Nanobody substitutions against sarcosine oxidase subunit gamma

The surface this nanobody covers on sarcosine oxidase subunit gamma, from Rhodobacterales, is a patch of beta strands edged by glycine-rich loops, with exposed hydrophobic side chains and scattered charges. All structures and binding effects here are computed, and however believable, none has been measured.

Target sequence: MTDLIPTTAFGTTTARTATHGALSMAEDVTTALASVALRRGADVPVPLGLPLPGPGGWAGADGAMAVCMGPDQWLILGADGAGGDFAADIAAAAPDCSVTEQTDGWVILDIRSKDDADGAPMAELLTRLVNLDPATLAPGRATRSQTGHLGIIALRLAPDRLLLLGLRSAAESLWQHLDGTLRRLAVPR

Starting nanobody: DVQLVESGGGLVQPGGSLRLSCAYSGSTRTIVFMDWYRQAPGKERELVAGIGVLRIFSADSTNYADSVKGRFTISRDSAKNTVYLQMNSLKPEDTAVYYCNAIRFNGGDTYNYWGQGTQVTVSS

Folding the sequences together gives this model.
Amino acid sequence: MTDLIPTTAFGTTTARTATHGALSMAEDVTTALASVALRRGADVPVPLGLPLPGPGGWAGADGAMAVCMGPDQWLILGADGAGGDFAADIAAAAPDCSVTEQTDGWVILDIRSKDDADGAPMAELLTRLVNLDPATLAPGRATRSQTGHLGIIALRLAPDRLLLLGLRSAAESLWQHLDGTLRRLAVPR
Amino acid sequence: DVQLVESGGGLVQPGGSLRLSCAYSGSTRTIVFMDWYRQAPGKERELVAGIGVLRIFSADSTNYADSVKGRFTISRDSAKNTVYLQMNSLKPEDTAVYYCNAIRFNGGDTYNYWGQGTQVTVSS
């Protein structure tokens, strides 16, 4: 293949961004994804030195993160891996697992709140996006959920930072829903 | 399994500056955040500044308490496994023991690691 210019989830060559008051959202186009599923009788691997977490949270090591997708199934995220063969790298460290390249199946949206040490604007955003117990998405937590009838995986990276993974086929609908929510939160009432 | 050593504290006059260092070692690959806390006599320990150290976050994710914003700067040198707190325009109310804290997450559990602290005294 000769595709030397990666295409974003929105069919462009530059990552989409939006800012509304203190909240911003950007497409992450550099992070790679791979899924790992245990084959029968396999031990849980430690790919890239990353212990794989149980449900409800994420774990990270260096430039990698993982979230539990279900019994014996994980999604692995690798920083700056989108231009390479990330699944092959994971498979080399997880030889008894089914490892599948996932990068082109997802849109990754990075939402940040400026100057927010306590996470209050982010917590308010979350109350508008998902119907969750607040403790479900404290920093360090991760969960599958829905926003605007669109399936997502939400990872609370920090009080002021939220990562949302959605299906790439729904990227425009997800973006418009999130952008509208951010815009409404930026308007004083 | 994470060790933190603070240094750089001392006595300084109001308006002066100090730079604190926190060297971290051990099982460092899973550290997500490094924070500075402080505790003045008779007061609760309070967050001063934090920085994201996990590479997937990018190295410039910082936050500050309102009381120090614009005067203190947190930074890190990943090659030296060290986090710094540059403290400028110091005030007597900045007098406290300053603690380095490392945070690791695993499956929704939070693990905190603390240094022994370094004294900062701002007095004329």

Numbering runs sequentially along each chain, with no antibody scheme. Substitutions are always in the nanobody, and each variant is compared with the parent, the best design so far.

1. The first variant changes R to D at position 29 (CDR1) and F to V at position 57 (CDR2). R29 forms a salt bridge with target D62 and hydrogen-bonds to the L48 and G49 backbone; F57 lies against target W58, L157 and R161. The variant is a poorer predicted binder, with no reliable placement. Aspartate might repel D62, and valine offers less hydrophobic surface.

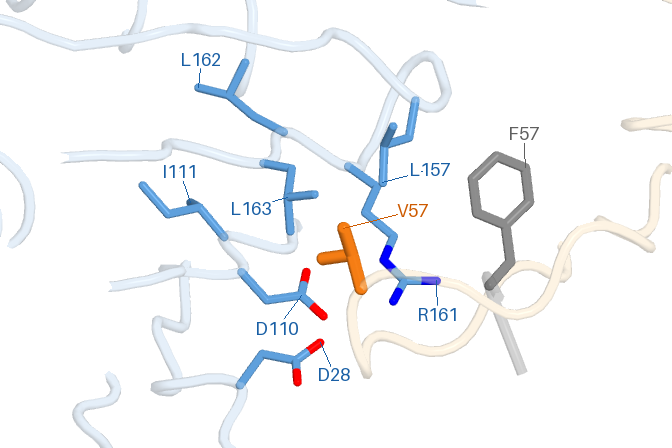
F to V at position 57, laid onto the parent's pose near target D28, L157 and R161, with the old side chain gray, the new orange and target residues blue. Only one of the repeated predictions is pictured each time, with dashes for its possible hydrogen bonds; the description keeps to bonds found in a majority of the models.

2. In CDR3, F to V at position 105 comes with G to T at position 107. F105 rests on target W58, P139 and G140, while G107 grazes the stretch from P53 to W58. The pair is predicted to be very harmful, and the pose becomes uncertain. Losing the ring or crowding the glycine site could each explain it.

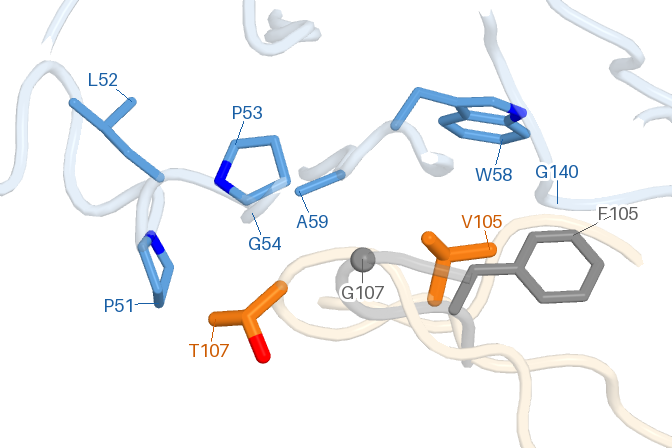
F to V at position 105 and G to T at position 107, with target P53, W58 and G140.

3. Next come L to I at position 54 and I to V at position 56, both in CDR2. L54 contacts target W58 and G60 through D62; I56 meets target G63, M65, L77 and A79. This variant underperforms in silico and lacks a dependable pose. Both residues stay hydrophobic, so shape and reach may matter.

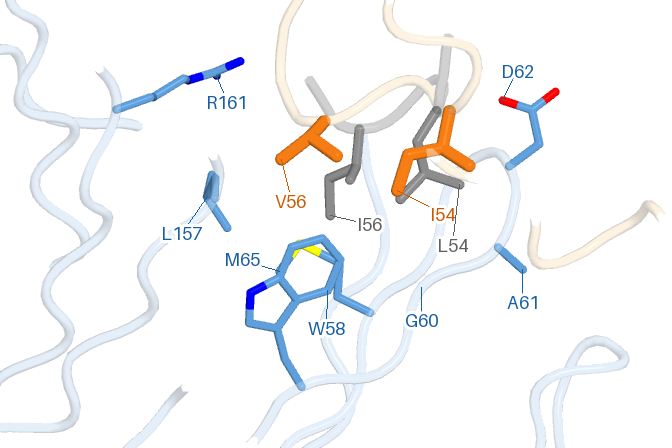
L to I at position 54 and I to V at position 56, with target W58, D62 and M65.

4. CDR1 takes T to F at position 30 and V to M at position 32, where the old residues touch target A61 and W58 respectively. A much weaker binder is expected. No trustworthy complex emerges, perhaps because one or both larger side chains lack room against the strand.

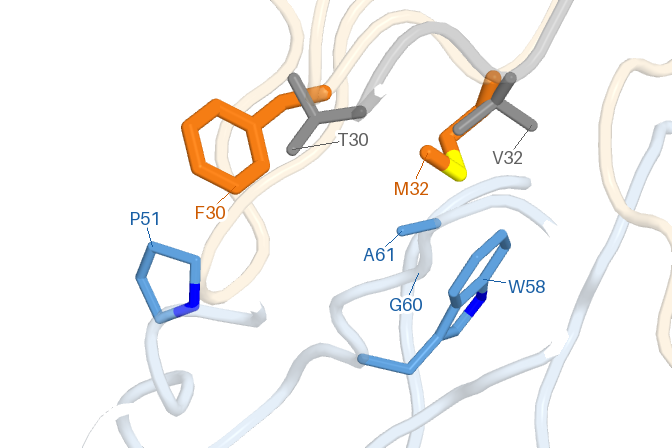
T to F at position 30 and V to M at position 32, with target P51, W58 and A61.

5. F to I at position 105 removes the ring beside target W58, and G to A at position 108 adds a methyl where CDR3 brushes target G56 through W58, G140 and R141. The variant comes out behind in the prediction, its placement unresolved. Isoleucine may be a poor stand-in for a flat ring, though the alanine could contribute.

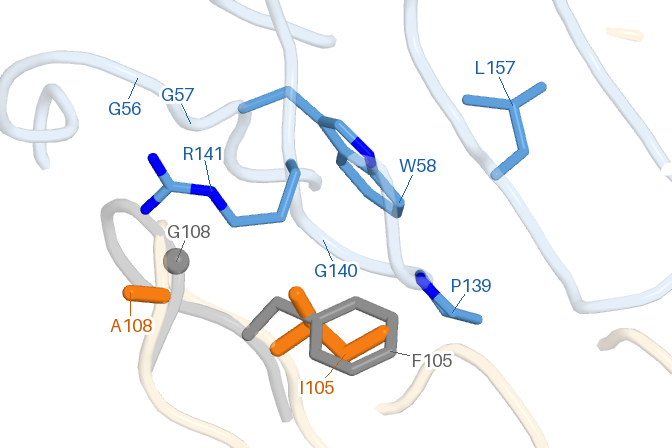
F to I at position 105 and G to A at position 108, with target W58, P139 and R141.

6. L to I at position 54 returns, now with F to S at position 105. Both original residues contact target W58. The combination is predicted to be harmful and yields no convincing pose. Serine gives up hydrophobic cover on the tryptophan, but its effect cannot be separated from the isoleucine's.

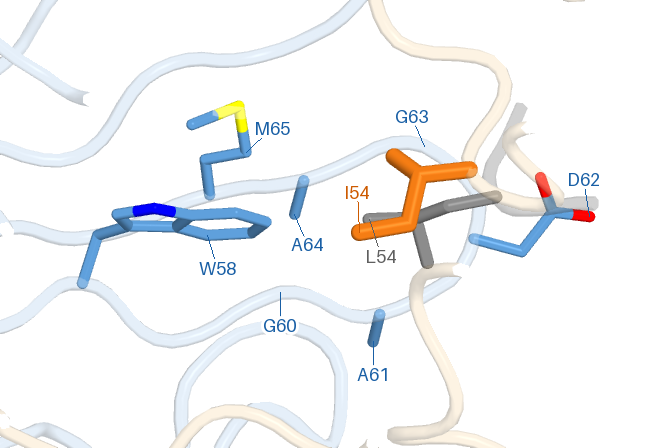
L to I at position 54, with target W58, G60, A61 and D62.

7. Here the substitutions are F to K at position 33 (CDR1) and R to T at position 55 (CDR2). F33 touches target A158; R55 touches target G63 and shares a backbone hydrogen bond with D62. Together they are predicted to be harmless, with no gain, so the parent stays. K33 finds no lasting partner, while T55 hydrogen-bonds to the target G63 backbone. Neither original side chain seems essential.

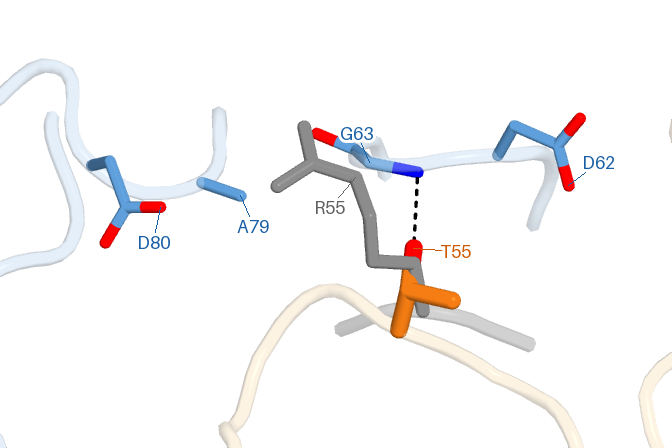
R to T at position 55, with target D62, G63 and A79.

8. G to S at position 108 stands alone, replacing the glycine that skims target G56 through W58, G140 and R141. It comes out level in the prediction and is not kept. Serine only brushes target P55, G57 and R141, suggesting room for a side chain but little use for a hydroxyl.

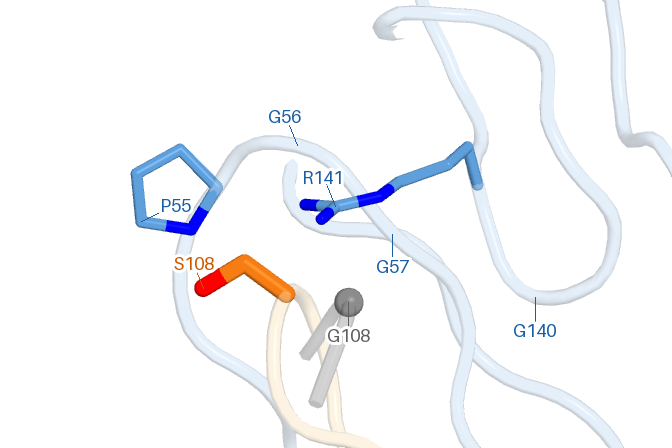
G to S at position 108, with target P55, G57 and R141.

9. The same lightly touching glycine is replaced by G to P at position 108. This variant outperforms in silico and becomes the parent. P108 settles against target R141, and CDR2 shifts too: L54 gains target M65, while F57 gains target D28 and loses its packing against R161. Proline probably stiffens CDR3 while supplying a nonpolar surface.

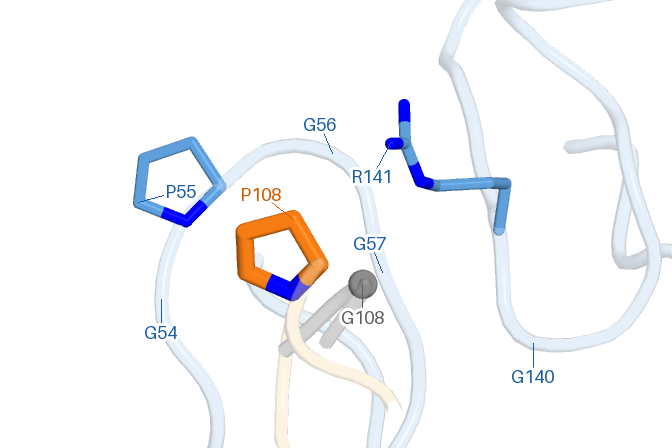
G to P at position 108, with target G54, G57 and R141.

10. T to L at position 30 is paired with F to K at position 57. T30 only skims target G49, P51, G60 and A61, whereas F57 now nestles among target residues including M65, L77, L157 and L163. The variant falls far behind in the prediction, without a credible pose. Burying lysine's charge among those hydrophobic residues is a likely cost.

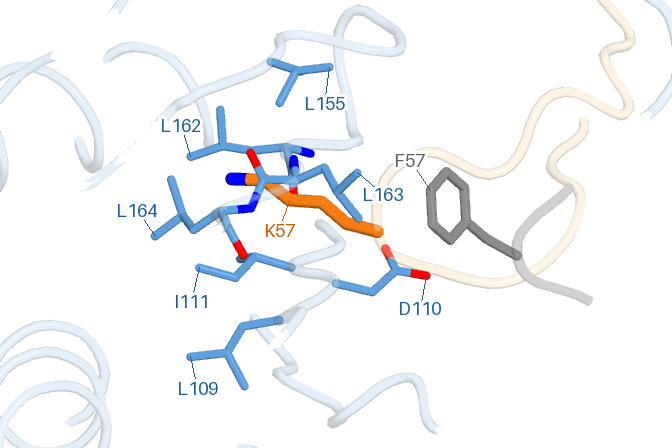
F to K at position 57, laid onto the parent's pose near target L155, L162 and L163.

11. T to L at position 30, again replacing the threonine near target P51, now accompanies G to L at position 52, a CDR2 site with no consistent target contact. The pair is predicted to be helpful and is carried forward. L30 lies against target P51 and A61, and L52 reaches target L157 and R161, although F57 loses its backbone hydrogen bond to R161. Either leucine, or both, may help by filling unused space.

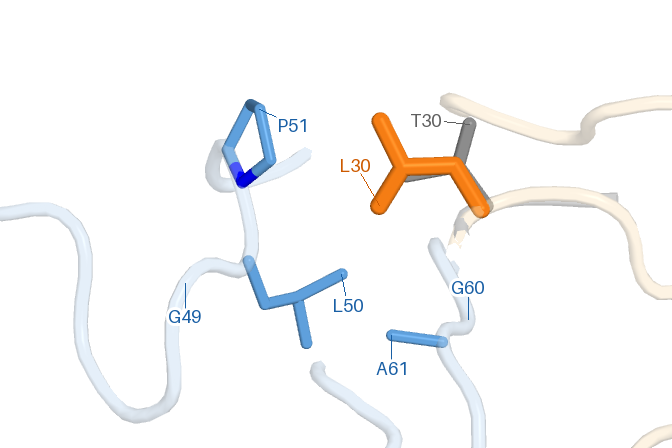
T to L at position 30, with target G49, P51 and A61.

12. F to R at position 33 replaces the ring on target A158, and R to K at position 55 replaces an arginine that now forms a salt bridge with target D62. This is a better predicted binder and the new parent. R33 just grazes target A158 and P159, K55 lightly touches target D62, G63 and A79, and F105 loses a backbone hydrogen bond to target G60. These contacts do not explain the gain.

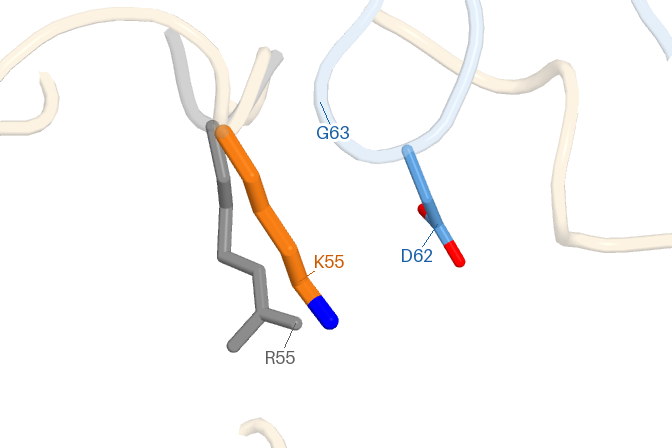
R to K at position 55, with target D62 and G63.

13. L to V at position 54 and I to V at position 56 shorten two side chains. L54 covers target W58, G60 and M65; I56 spans target T31, G63 through M65 and L77 through A79. The variant is expected to be a weaker binder. V54 keeps only M65, and V56 no longer reaches L77 through A79, so valine seems too short at one or both sites.

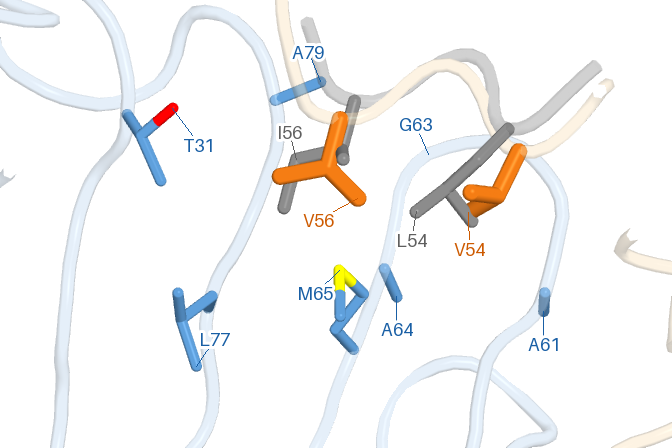
L to V at position 54 and I to V at position 56, with target M65, L77 and A79.

14. V to L at position 32 and F to L at position 105 alter residues that both lean on target W58, with V32 also touching G60. The variant underperforms badly in silico and cannot be placed reliably. Every variant lacking F105 has lost ground, which suggests the ring matters, though each carries a second substitution.

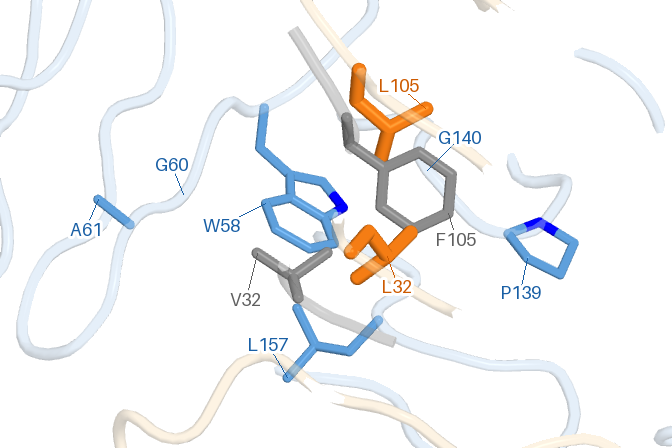
V to L at position 32 and F to L at position 105, with target W58, G60 and P139.

15. F to K at position 57 is tested alone, replacing the ring that sits among target D28, M65, L157 and L163. The result is a far poorer predicted binder with no settled pose. This substitution by itself is enough for a large loss, probably because the site needs hydrophobic bulk, even with an aspartate nearby.

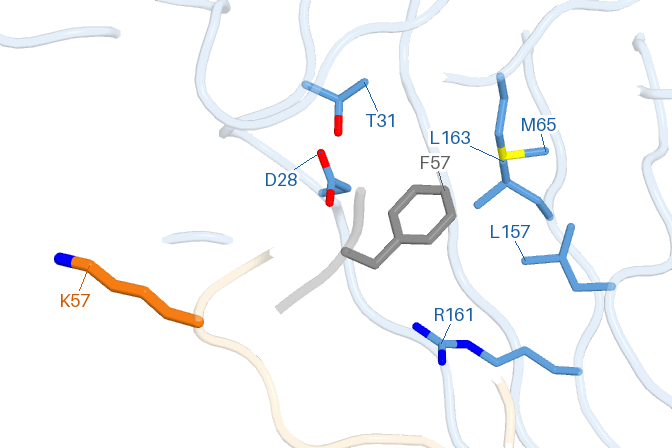
F to K at position 57, laid onto the parent's pose near target D28, M65, L157 and L163.

16. R to F at position 33 comes with N to D at position 112 in CDR3. R33 has only glancing contact with target A158 and P159, and N112 has no steady partner. The prediction puts this variant behind. F33 regains contact with A158, while D112 stays unengaged. Contacts offer no explanation, though the more negative net charge might matter near the target's aspartates.

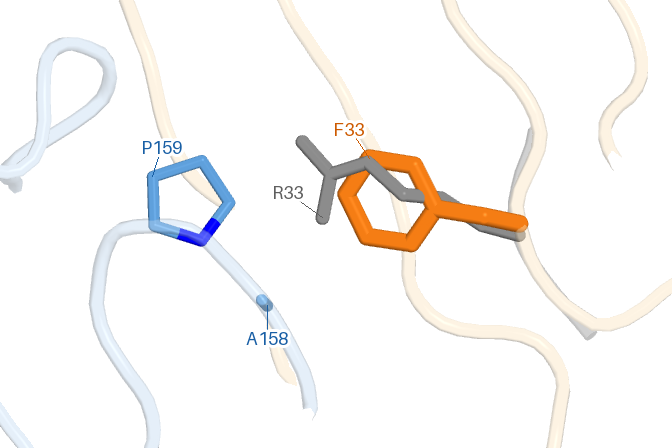
R to F at position 33, with target A158 and P159.

17. R to P at position 29 is combined with P to Q at position 108. R29 hydrogen-bonds to the backbone of target L48, G49 and D62; P108 rests against target G54 and R141. Weaker binding is expected. P29 keeps only the D62 bond, and L30 loses target P51 and A61, while Q108 makes a backbone hydrogen bond with R141. A loosened CDR1, a more flexible CDR3, or both could be responsible.

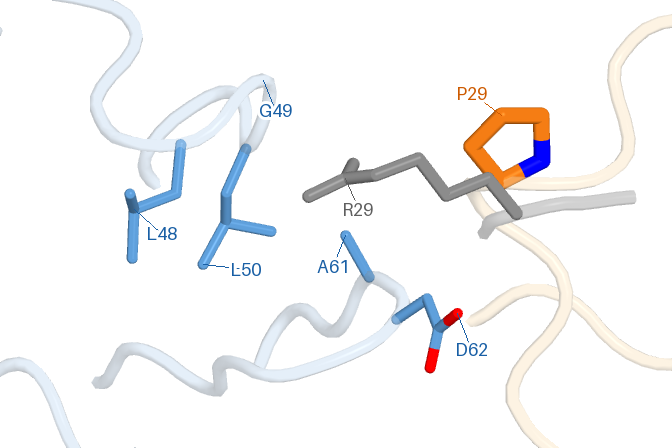
R to P at position 29, with target L48, G49 and D62.

The best design is variant 12, a far better predicted binder than the start, with a confidently modelled interface. It carries L30, R33, L52, K55 and P108.

Final nanobody: DVQLVESGGGLVQPGGSLRLSCAYSGSTRLIVRMDWYRQAPGKERELVAGILVLKIFSADSTNYADSVKGRFTISRDSAKNTVYLQMNSLKPEDTAVYYCNAIRFNGPDTYNYWGQGTQVTVSS

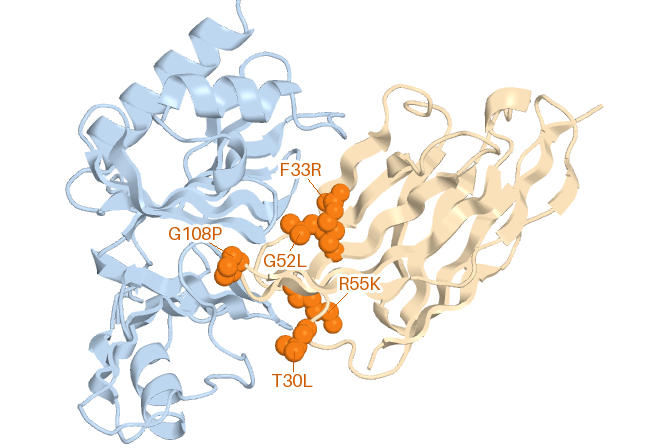
The final complex, target pale blue and nanobody pale orange, with side chains that differ from the start as orange spheres.

For this target, the predictions favor hydrophobic side chains of well-matched size. Nanobody V32, L54 and aromatic F105 cover target W58, while I56 and aromatic F57 meet the patch formed by target M65, L77, L157 and L163. Leucines at positions 30 and 52, gained together, extend that cover to target P51 and L157. Proline suits position 108, beside target R141.

Polar contacts line the edges: nanobody R29 bonds to the target's L48 and G49 backbone, and framework S61 and K69 to target R161 and D115. Positions 33 and 55 tolerate variety, with arginine and lysine the best pair tried.

The clearest thing to avoid is lysine at position 57. On evidence from paired substitutions only, the predictions also disfavor losing the ring at 105, replacing R29, shortening or reshaping 54 and 56, enlarging 32, and adding a side chain at 107.